# Side-chain replacements in a minibinder against a Xylella fastidiosa acyltransferase

The target was acyl-ACP--UDP-N-acetylglucosamine O-acyltransferase from Xylella fastidiosa, possibly a single domain of the enzyme. The site lay in loops toward the C-terminal end of the sequence and mixed nonpolar with charged side chains.

Target sequence: MIGGKTKIGRNSVIGTKVTITCNADIGNNVCIGKESKINNKVRIEDHVVIGESVSIGYNTHLGQSVNIGYNVHLGQSVSIGHKVHLGESVSVDDNVHIGESVSIGDYVHLGESVSIAKLACIARHASISHRACIGESVRVVEFARIAPGAIVSQ

Starting minibinder, 93 residues: DKAAKELAKLLKKFEKLAKELGKNPSKKLYDKLDKSYDDSMKFMDKNGFEPPEMSPEEVVAAARKQPSGYEGDARTGLLALGRMKQALADRQQ

Backbone model:
């Protein structure tokens, strides 16, 4: 089901049982897997690949060439830069900013208002608590638990 | 404490898997370790156990020292086990 005023670019493929509500702006060459839900005012740039059973909240922006795995949840007002990879079963809370070329492993949780600078690498099962800031090119190891508001830089 | 006893069982399972992964790296063992971690964290969350967080310095140091591949995953698993054991110890005091 595709809501009113939604735009979908050339060569984009929308899977079965996908819900796209109103005012979404979906670019060219985008793939959206089955059973995914795209909420109001979501903007998805060109060449984005979205897996199955993904939920994308209101006013969220996906930059060019972003790859999102199966069963990912993106909250409201999330901003994801170009060439970002989100693994399977990632949960991203509201107001998170993810910079260009960031890699997020499977089962990662990003708390509300987390900021991840460009080129950072977050390994699977890492938990980054609300308001934490991860600096440019920082590597967060598997199973890491980052405190609320922590500033991690090299 | 019934919850503490159950967590201790979960952590023993996790420890065994992490050590075995370090000795015999394989995807099968990695997947088992991964599930054991998830089960342990869900149990801790449900029952009010809070593992200590890593300081920014610890995060940077861990990344610098991590071996590649499943051996690295085993090492970070054992580090995570230490934090989970601390949550158990804090509850029992």
């Amino acid at each position: 089901m595709i809501g009113g005023k939604t735009k979908i670019g050339r060569n984009s493929v929308i899977g079965t049982k996908v819900t796209i509500t109103c005012n979404a702006d979906i670019g060219n060459n985008v793939c959206i897997g089955k059973e995914s839900k795209i909420n109001n005012k979501v903007r998805i740039e060109d060449h984005v690949v979205i897996g199955e059973s993904v939920s994308i909240g209101y006013n969220t922006h996906l930059g060019q060439s972003v790859n999102i795995g199966y069963n990912v949840h993106l909250g409201q007002s999330v901003s994801i830069g170009h060439k970002v990879h989100l693994g399977e079963s990632v949960s991203v809370d509201d107001n998170v900013h993810i910079g260009e070329s960031v890699s997020i492993g499977d089962y990662v949780h990003l708390g509300e208002s987390v900021s991840i600078a460009k080129l950072a690498c977050i390994a699977r099962h890492a938990s980054i608590s609300h308001r934490a800031c991860i600096g440019e090119s920082v590597r967060v190891v598997e199973f890491a638990r980052i405190a609320p508001g922590a500033i991690v830089s090299q | 404490d019934k919850a503490a006893k159950e967590l201790a069982k979960l952590l023993k399972k996790f420890e065994k898997l992490a050590k075995e992964l370090g000795k015999n790296p394989s995807k099968k063992l990695y997947d088992k370790l991964d599930k054991s971690y998830d089960d342990s964290m869900k149990f801790m969350d449900k029952n009010g156990f809070e593992p200590p967080e890593m300081s920014p310095e610890e995060v940077v140091a861990a990344a610098r020292k991590q071996p590649s591949g499943y051996e690295g995953d085993a090492r970070t698993g054992l580090l995570a086990l230490g934090r989970m054991k601390q949550a158990l110890a804090d509850r029992q005091q």

The binder faced the site with helices 2, 3 and 4 and their connecting loops. All structures and changes in binding were computed, and none was determined by experiment. Each candidate was made from, and compared with, the best design so far. Replacements always refer to the binder.

## Candidate 1: Y37F

Y37F decreased predicted affinity and was dropped. In helix 2, Y37 had rested against target H125 and F143. Phenylalanine kept the ring without its hydroxyl, but the variant could not be placed reliably on the target, so the cause remained unclear.

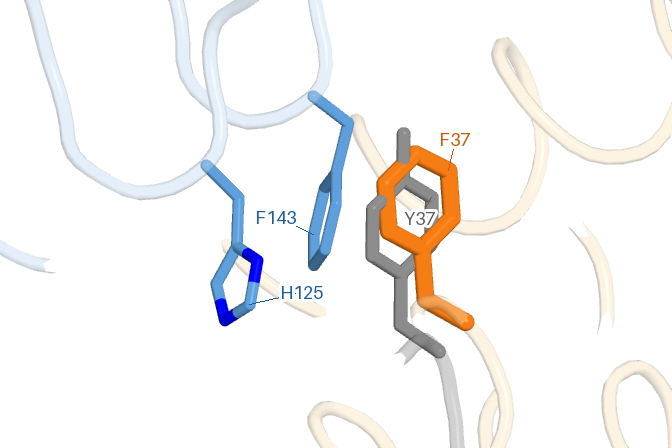
Y37F beside target H125 and F143, with the old side chain in gray, the new one in orange and target residues in blue. Here and below, any dashes link polar atoms that lie close in one sampled model; the text follows the consensus of the predictions, so the two can differ.

## Candidate 2: T76Y

T76Y was predicted to be beneficial and was carried forward. In helix 4, threonine had touched target V141, whereas tyrosine reached both V141 and E142. This broader coverage may have outweighed the loss of binder Y30's hydrogen bond and packing with E142. Binder D34 also no longer lay near E142, which may have eased repulsion between the two acids.

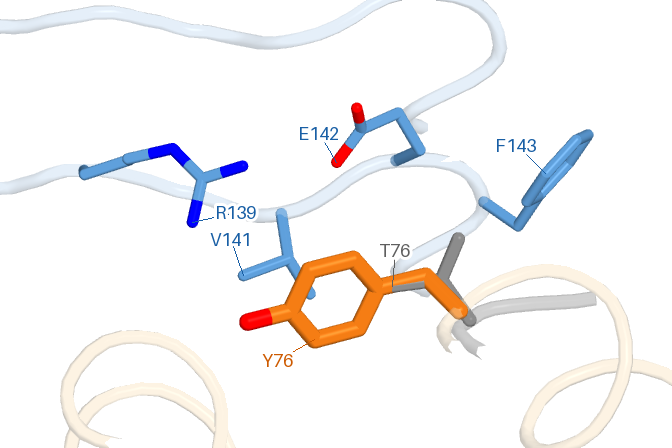
T76Y with target R139, V141, E142 and F143.

## Candidate 3: P56A+Y76L

With P56A+Y76L, predicted affinity fell sharply, and neither replacement was kept. P56 in helix 3 had contacted target I151 and V152, while binder Y76 had covered target V141 and E142. No dependable model of the new complex emerged. Both smaller side chains may have given up packing, but their effects could not be separated.

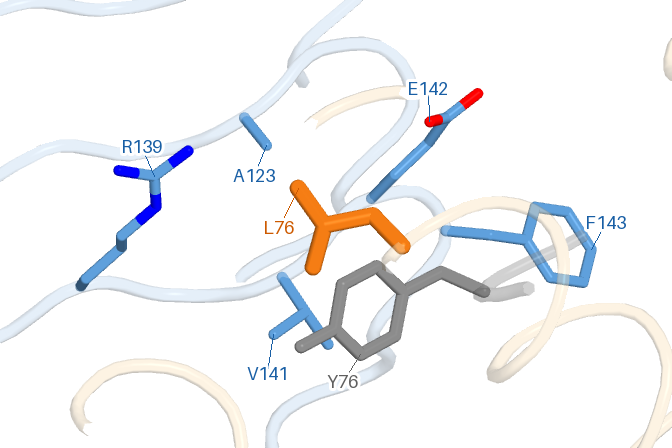
Y76L with target A123, R139, V141, E142 and F143.

## Candidate 4: V59F

The V59F variant was predicted to bind far more weakly and was discarded. V59 in helix 3 had nestled among the nonpolar target residues V140, I146 and V152. A phenyl ring was probably too large for that space, although the variant's binding position was too uncertain to confirm this.

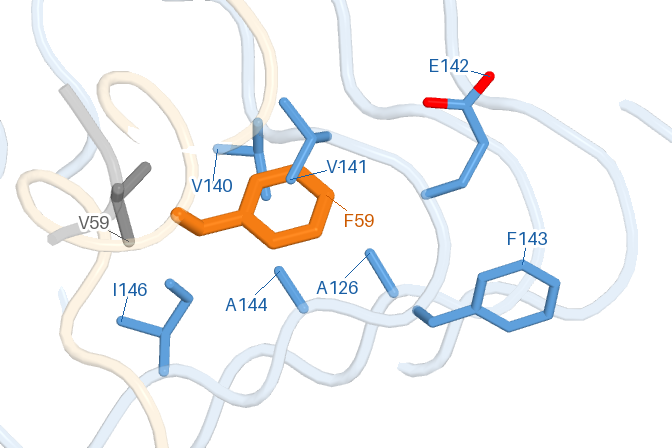
V59F superimposed on the earlier design's pose, with target residues including V140, A144 and I146.

## Candidate 5: D73N+Y76A

The modelled interface improved with D73N+Y76A, which became the best design so far. In helix 4, D73 had placed a negative charge near target E142, and the neutral N73 formed a hydrogen bond to it instead. A76 touched E142 but gave up the tyrosine's contact with target V141. Binder Y30 regained its hydrogen bond and packing with E142, although binder D34 again lay near that acid. Turning repulsion into hydrogen bonding was a plausible source of the gain, but neither replacement was tested alone.

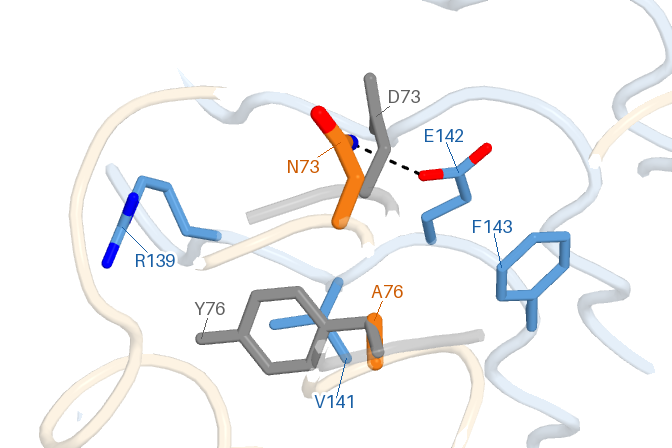
D73N+Y76A with target R139, V141, E142 and F143.

## Candidate 6: A62F

A62F was predicted to be strongly deleterious, so alanine stayed. A62 in helix 3 had sat against target V141. Despite its size, phenylalanine only grazed that residue, and binder A76 lost contact with target E142. The ring may have kept the neighbouring surfaces from fitting closely.

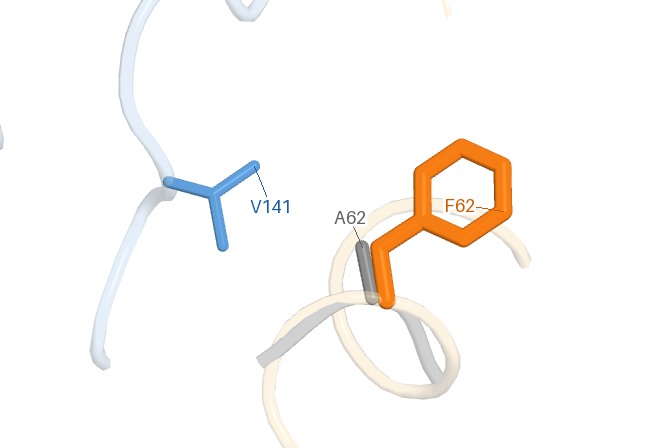
A62F with target V141.

## Candidate 7: D38M

Predicted affinity increased with D38M, and the replacement was adopted. D38 in helix 2 had made no lasting contact with the target, whereas methionine lay against target H125. Binder P51 also gained a backbone hydrogen bond to target R145. The flexible, nonpolar side chain probably suited the histidine ring better than a short carboxylate did.

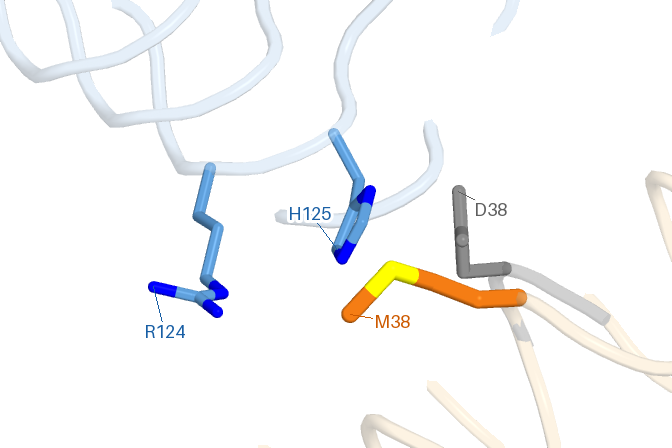
D38M with target R124 and H125.

## Candidate 8: V60Y+A80V

V60Y+A80V caused a large decrease in predicted affinity and was not retained. V60 in helix 3 had only brushed target V152 and S153, while tyrosine reached target Q154. In helix 4, V80 contacted target F143, as alanine had. Binder P51 and E53 lost their contacts with target R145, including the P51 hydrogen bond, and binder M41 and P52 met that arginine instead. Binder D34 gained packing against target H125. These shifts suggested that added bulk had altered how the binder sat, though either replacement could have been responsible.

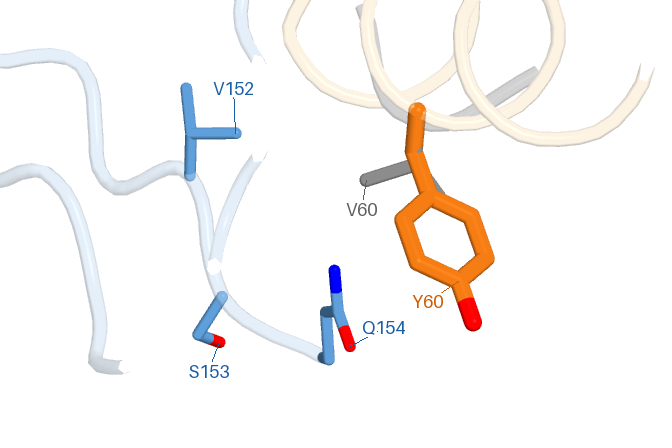
V60Y with target V152, S153 and Q154.

## Candidate 9: Y37L+A76E

Y37L+A76E was predicted to bind much more weakly and was rejected. Y37 had contacted target H125 and F143, and A76 by now touched target E142 and F143. The variant had no reliable bound arrangement. Loss of the aromatic ring, a new negative charge beside E142, or both could have accounted for the result.

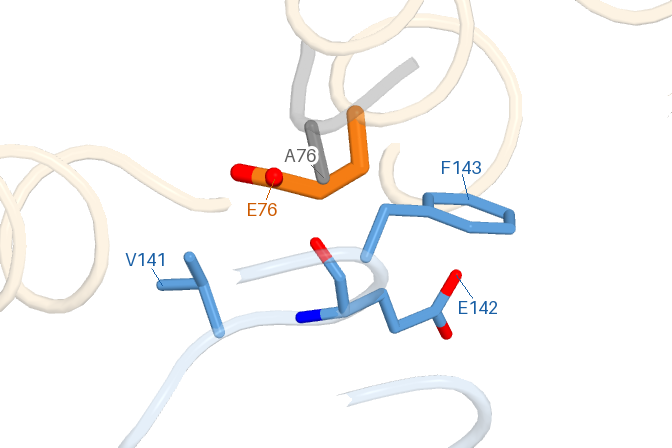
A76E with target V141, E142 and F143.

## Candidate 10: M38Q+A62I

The modelled interface deteriorated with M38Q+A62I, leaving the best design so far in place. Q38 kept the contact with target H125 and added target Y107, while I62 still met target V141. The contacts alone therefore did not explain the decline. A polar amide at position 38 or branched bulk at position 62 might have been unfavorable.

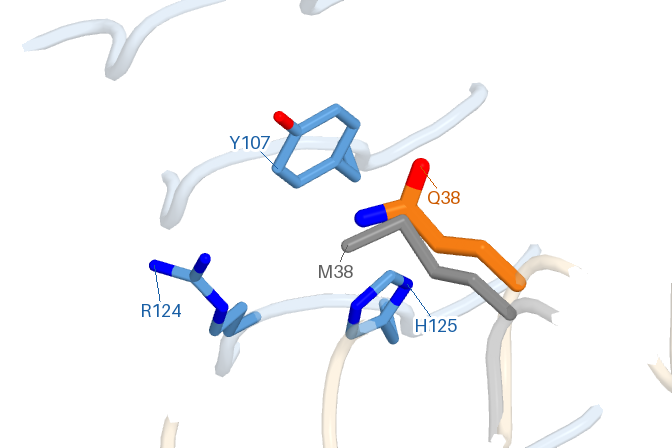
M38Q with target Y107, R124 and H125.

## Candidate 11: Y37W+P51Y

Y37W+P51Y was predicted to be neutral and was not carried forward. Tryptophan preserved the packing against target H125 and F143. In the loop, Y51 still touched target R145, but a hydrogen bond to the F143 backbone took the place of proline's backbone bond to R145. Binder R83 lost its own bond to the F143 backbone, and binder E53 lost contact with target I146. Gains and losses may have roughly cancelled.

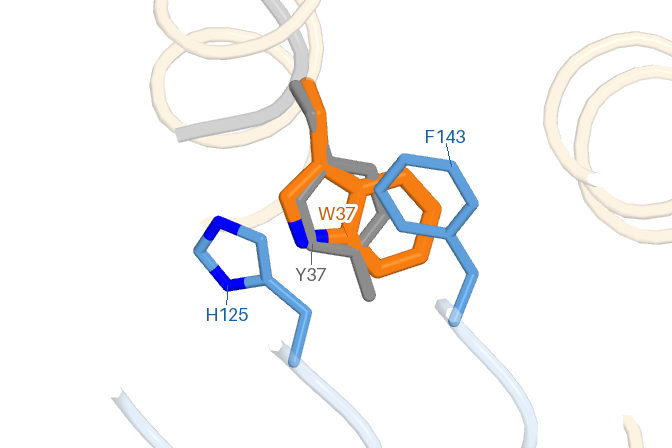
Y37W with target H125 and F143.

## Candidate 12: M38L

M38L lowered predicted affinity, and methionine was retained. Leucine contacted target Y107 as well as H125, and binder D34 gained packing against H125, so no missing contact accounted for the result. Since both side chains are nonpolar, the unbranched shape of methionine may have fitted the histidine better.

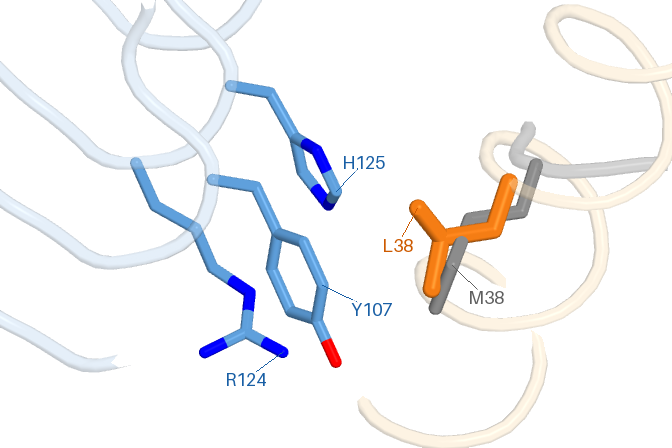
M38L with target Y107, R124 and H125.

## Candidate 13: V60M

Predicted affinity was essentially unchanged by V60M, which was not adopted. Valine had made only glancing contact with target V152 and S153, whereas methionine lay against target V138, V152 and Q154. Extra packing at this edge of the site apparently added little, perhaps because it required restraining a flexible side chain.

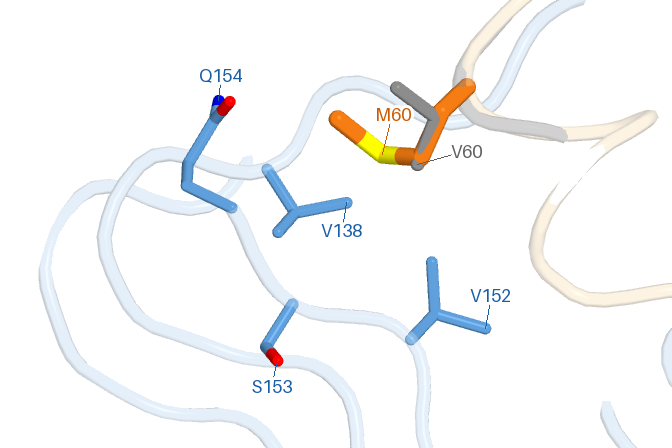
V60M with target V138, V152, S153 and Q154.

## Candidate 14: P52M

The P52M variant was predicted to bind about as tightly as the best design so far, and proline stayed. Both residues at this loop position scarcely reached target R145. Neighbouring binder P51 lost its backbone hydrogen bond to R145, suggesting that this bond contributed little by itself.

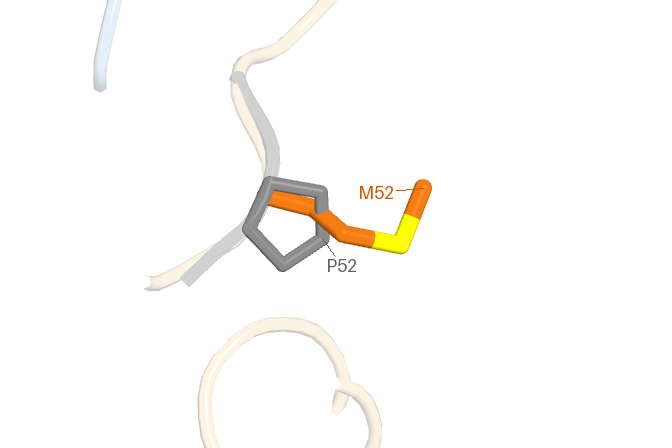
P52M, with no target residue near enough to be drawn.

## Candidate 15: Y37F+E53P

Y37F+E53P had little effect on predicted affinity, and the pair was not kept. F37 maintained the contacts with target H125 and F143. In the loop, P53 touched target R145, I146 and A147, as glutamate had, while binder R83 lost its hydrogen bond to the F143 backbone. Neither the tyrosine hydroxyl nor the glutamate charge appeared essential here. The contrast with candidate 1 could have reflected either E53P or the replacements adopted in between.

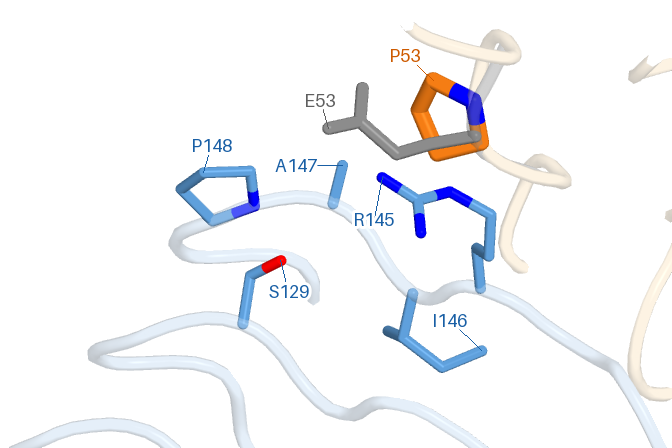
E53P with target S129, R145, I146, A147 and P148.

## The final design and the target's preferences

The best design overall was candidate 7, which carried D38M+D73N+T76A relative to the starting binder. It was predicted to bind far more tightly than the start, and its interface was modelled with confidence.

Final sequence: DKAAKELAKLLKKFEKLAKELGKNPSKKLYDKLDKSYMDSMKFMDKNGFEPPEMSPEEVVAAARKQPSGYEGNARAGLLALGRMKQALADRQQ

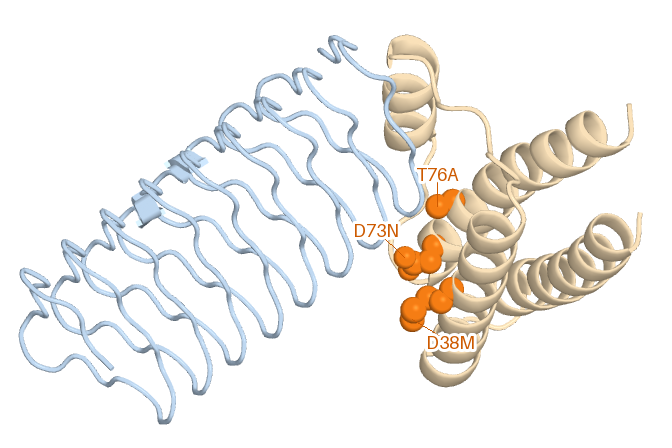
The final complex, with the target in pale blue, the binder in pale orange and side chains that differ from the start as orange spheres.

Around target E142, the predictions favored uncharged binder residues: Y30 and N73 as hydrogen-bond partners, together with A76. Position 76 did not have to be small, since tyrosine had also outperformed threonine. Against target H125 and F143, they favored an aromatic ring at binder position 37. Methionine at position 38 added contact with H125 and was preferred to aspartate or leucine.

Along helix 3, the predictions favored compact nonpolar side chains: P56 against target A150, I151 and V152, V59 among target V140, I146 and V152, and A62 against target V141. The modelled interface also included a salt bridge from binder D34 to target R124, packing of binder A80 against target F143, and backbone hydrogen bonds from binder M54 and A63 to target R145 and R139, respectively. None of these last four positions was tested alone.

The clearest predicted liability was aromatic bulk at binder positions 59 and 62. P56A+Y76L, V60Y+A80V and Y37L+A76E were also strongly disfavored, though tested only as pairs. Reaching further to target Y107 or Q154 brought no predicted gain, suggesting that close fit and compatible charge mattered more than additional contacts.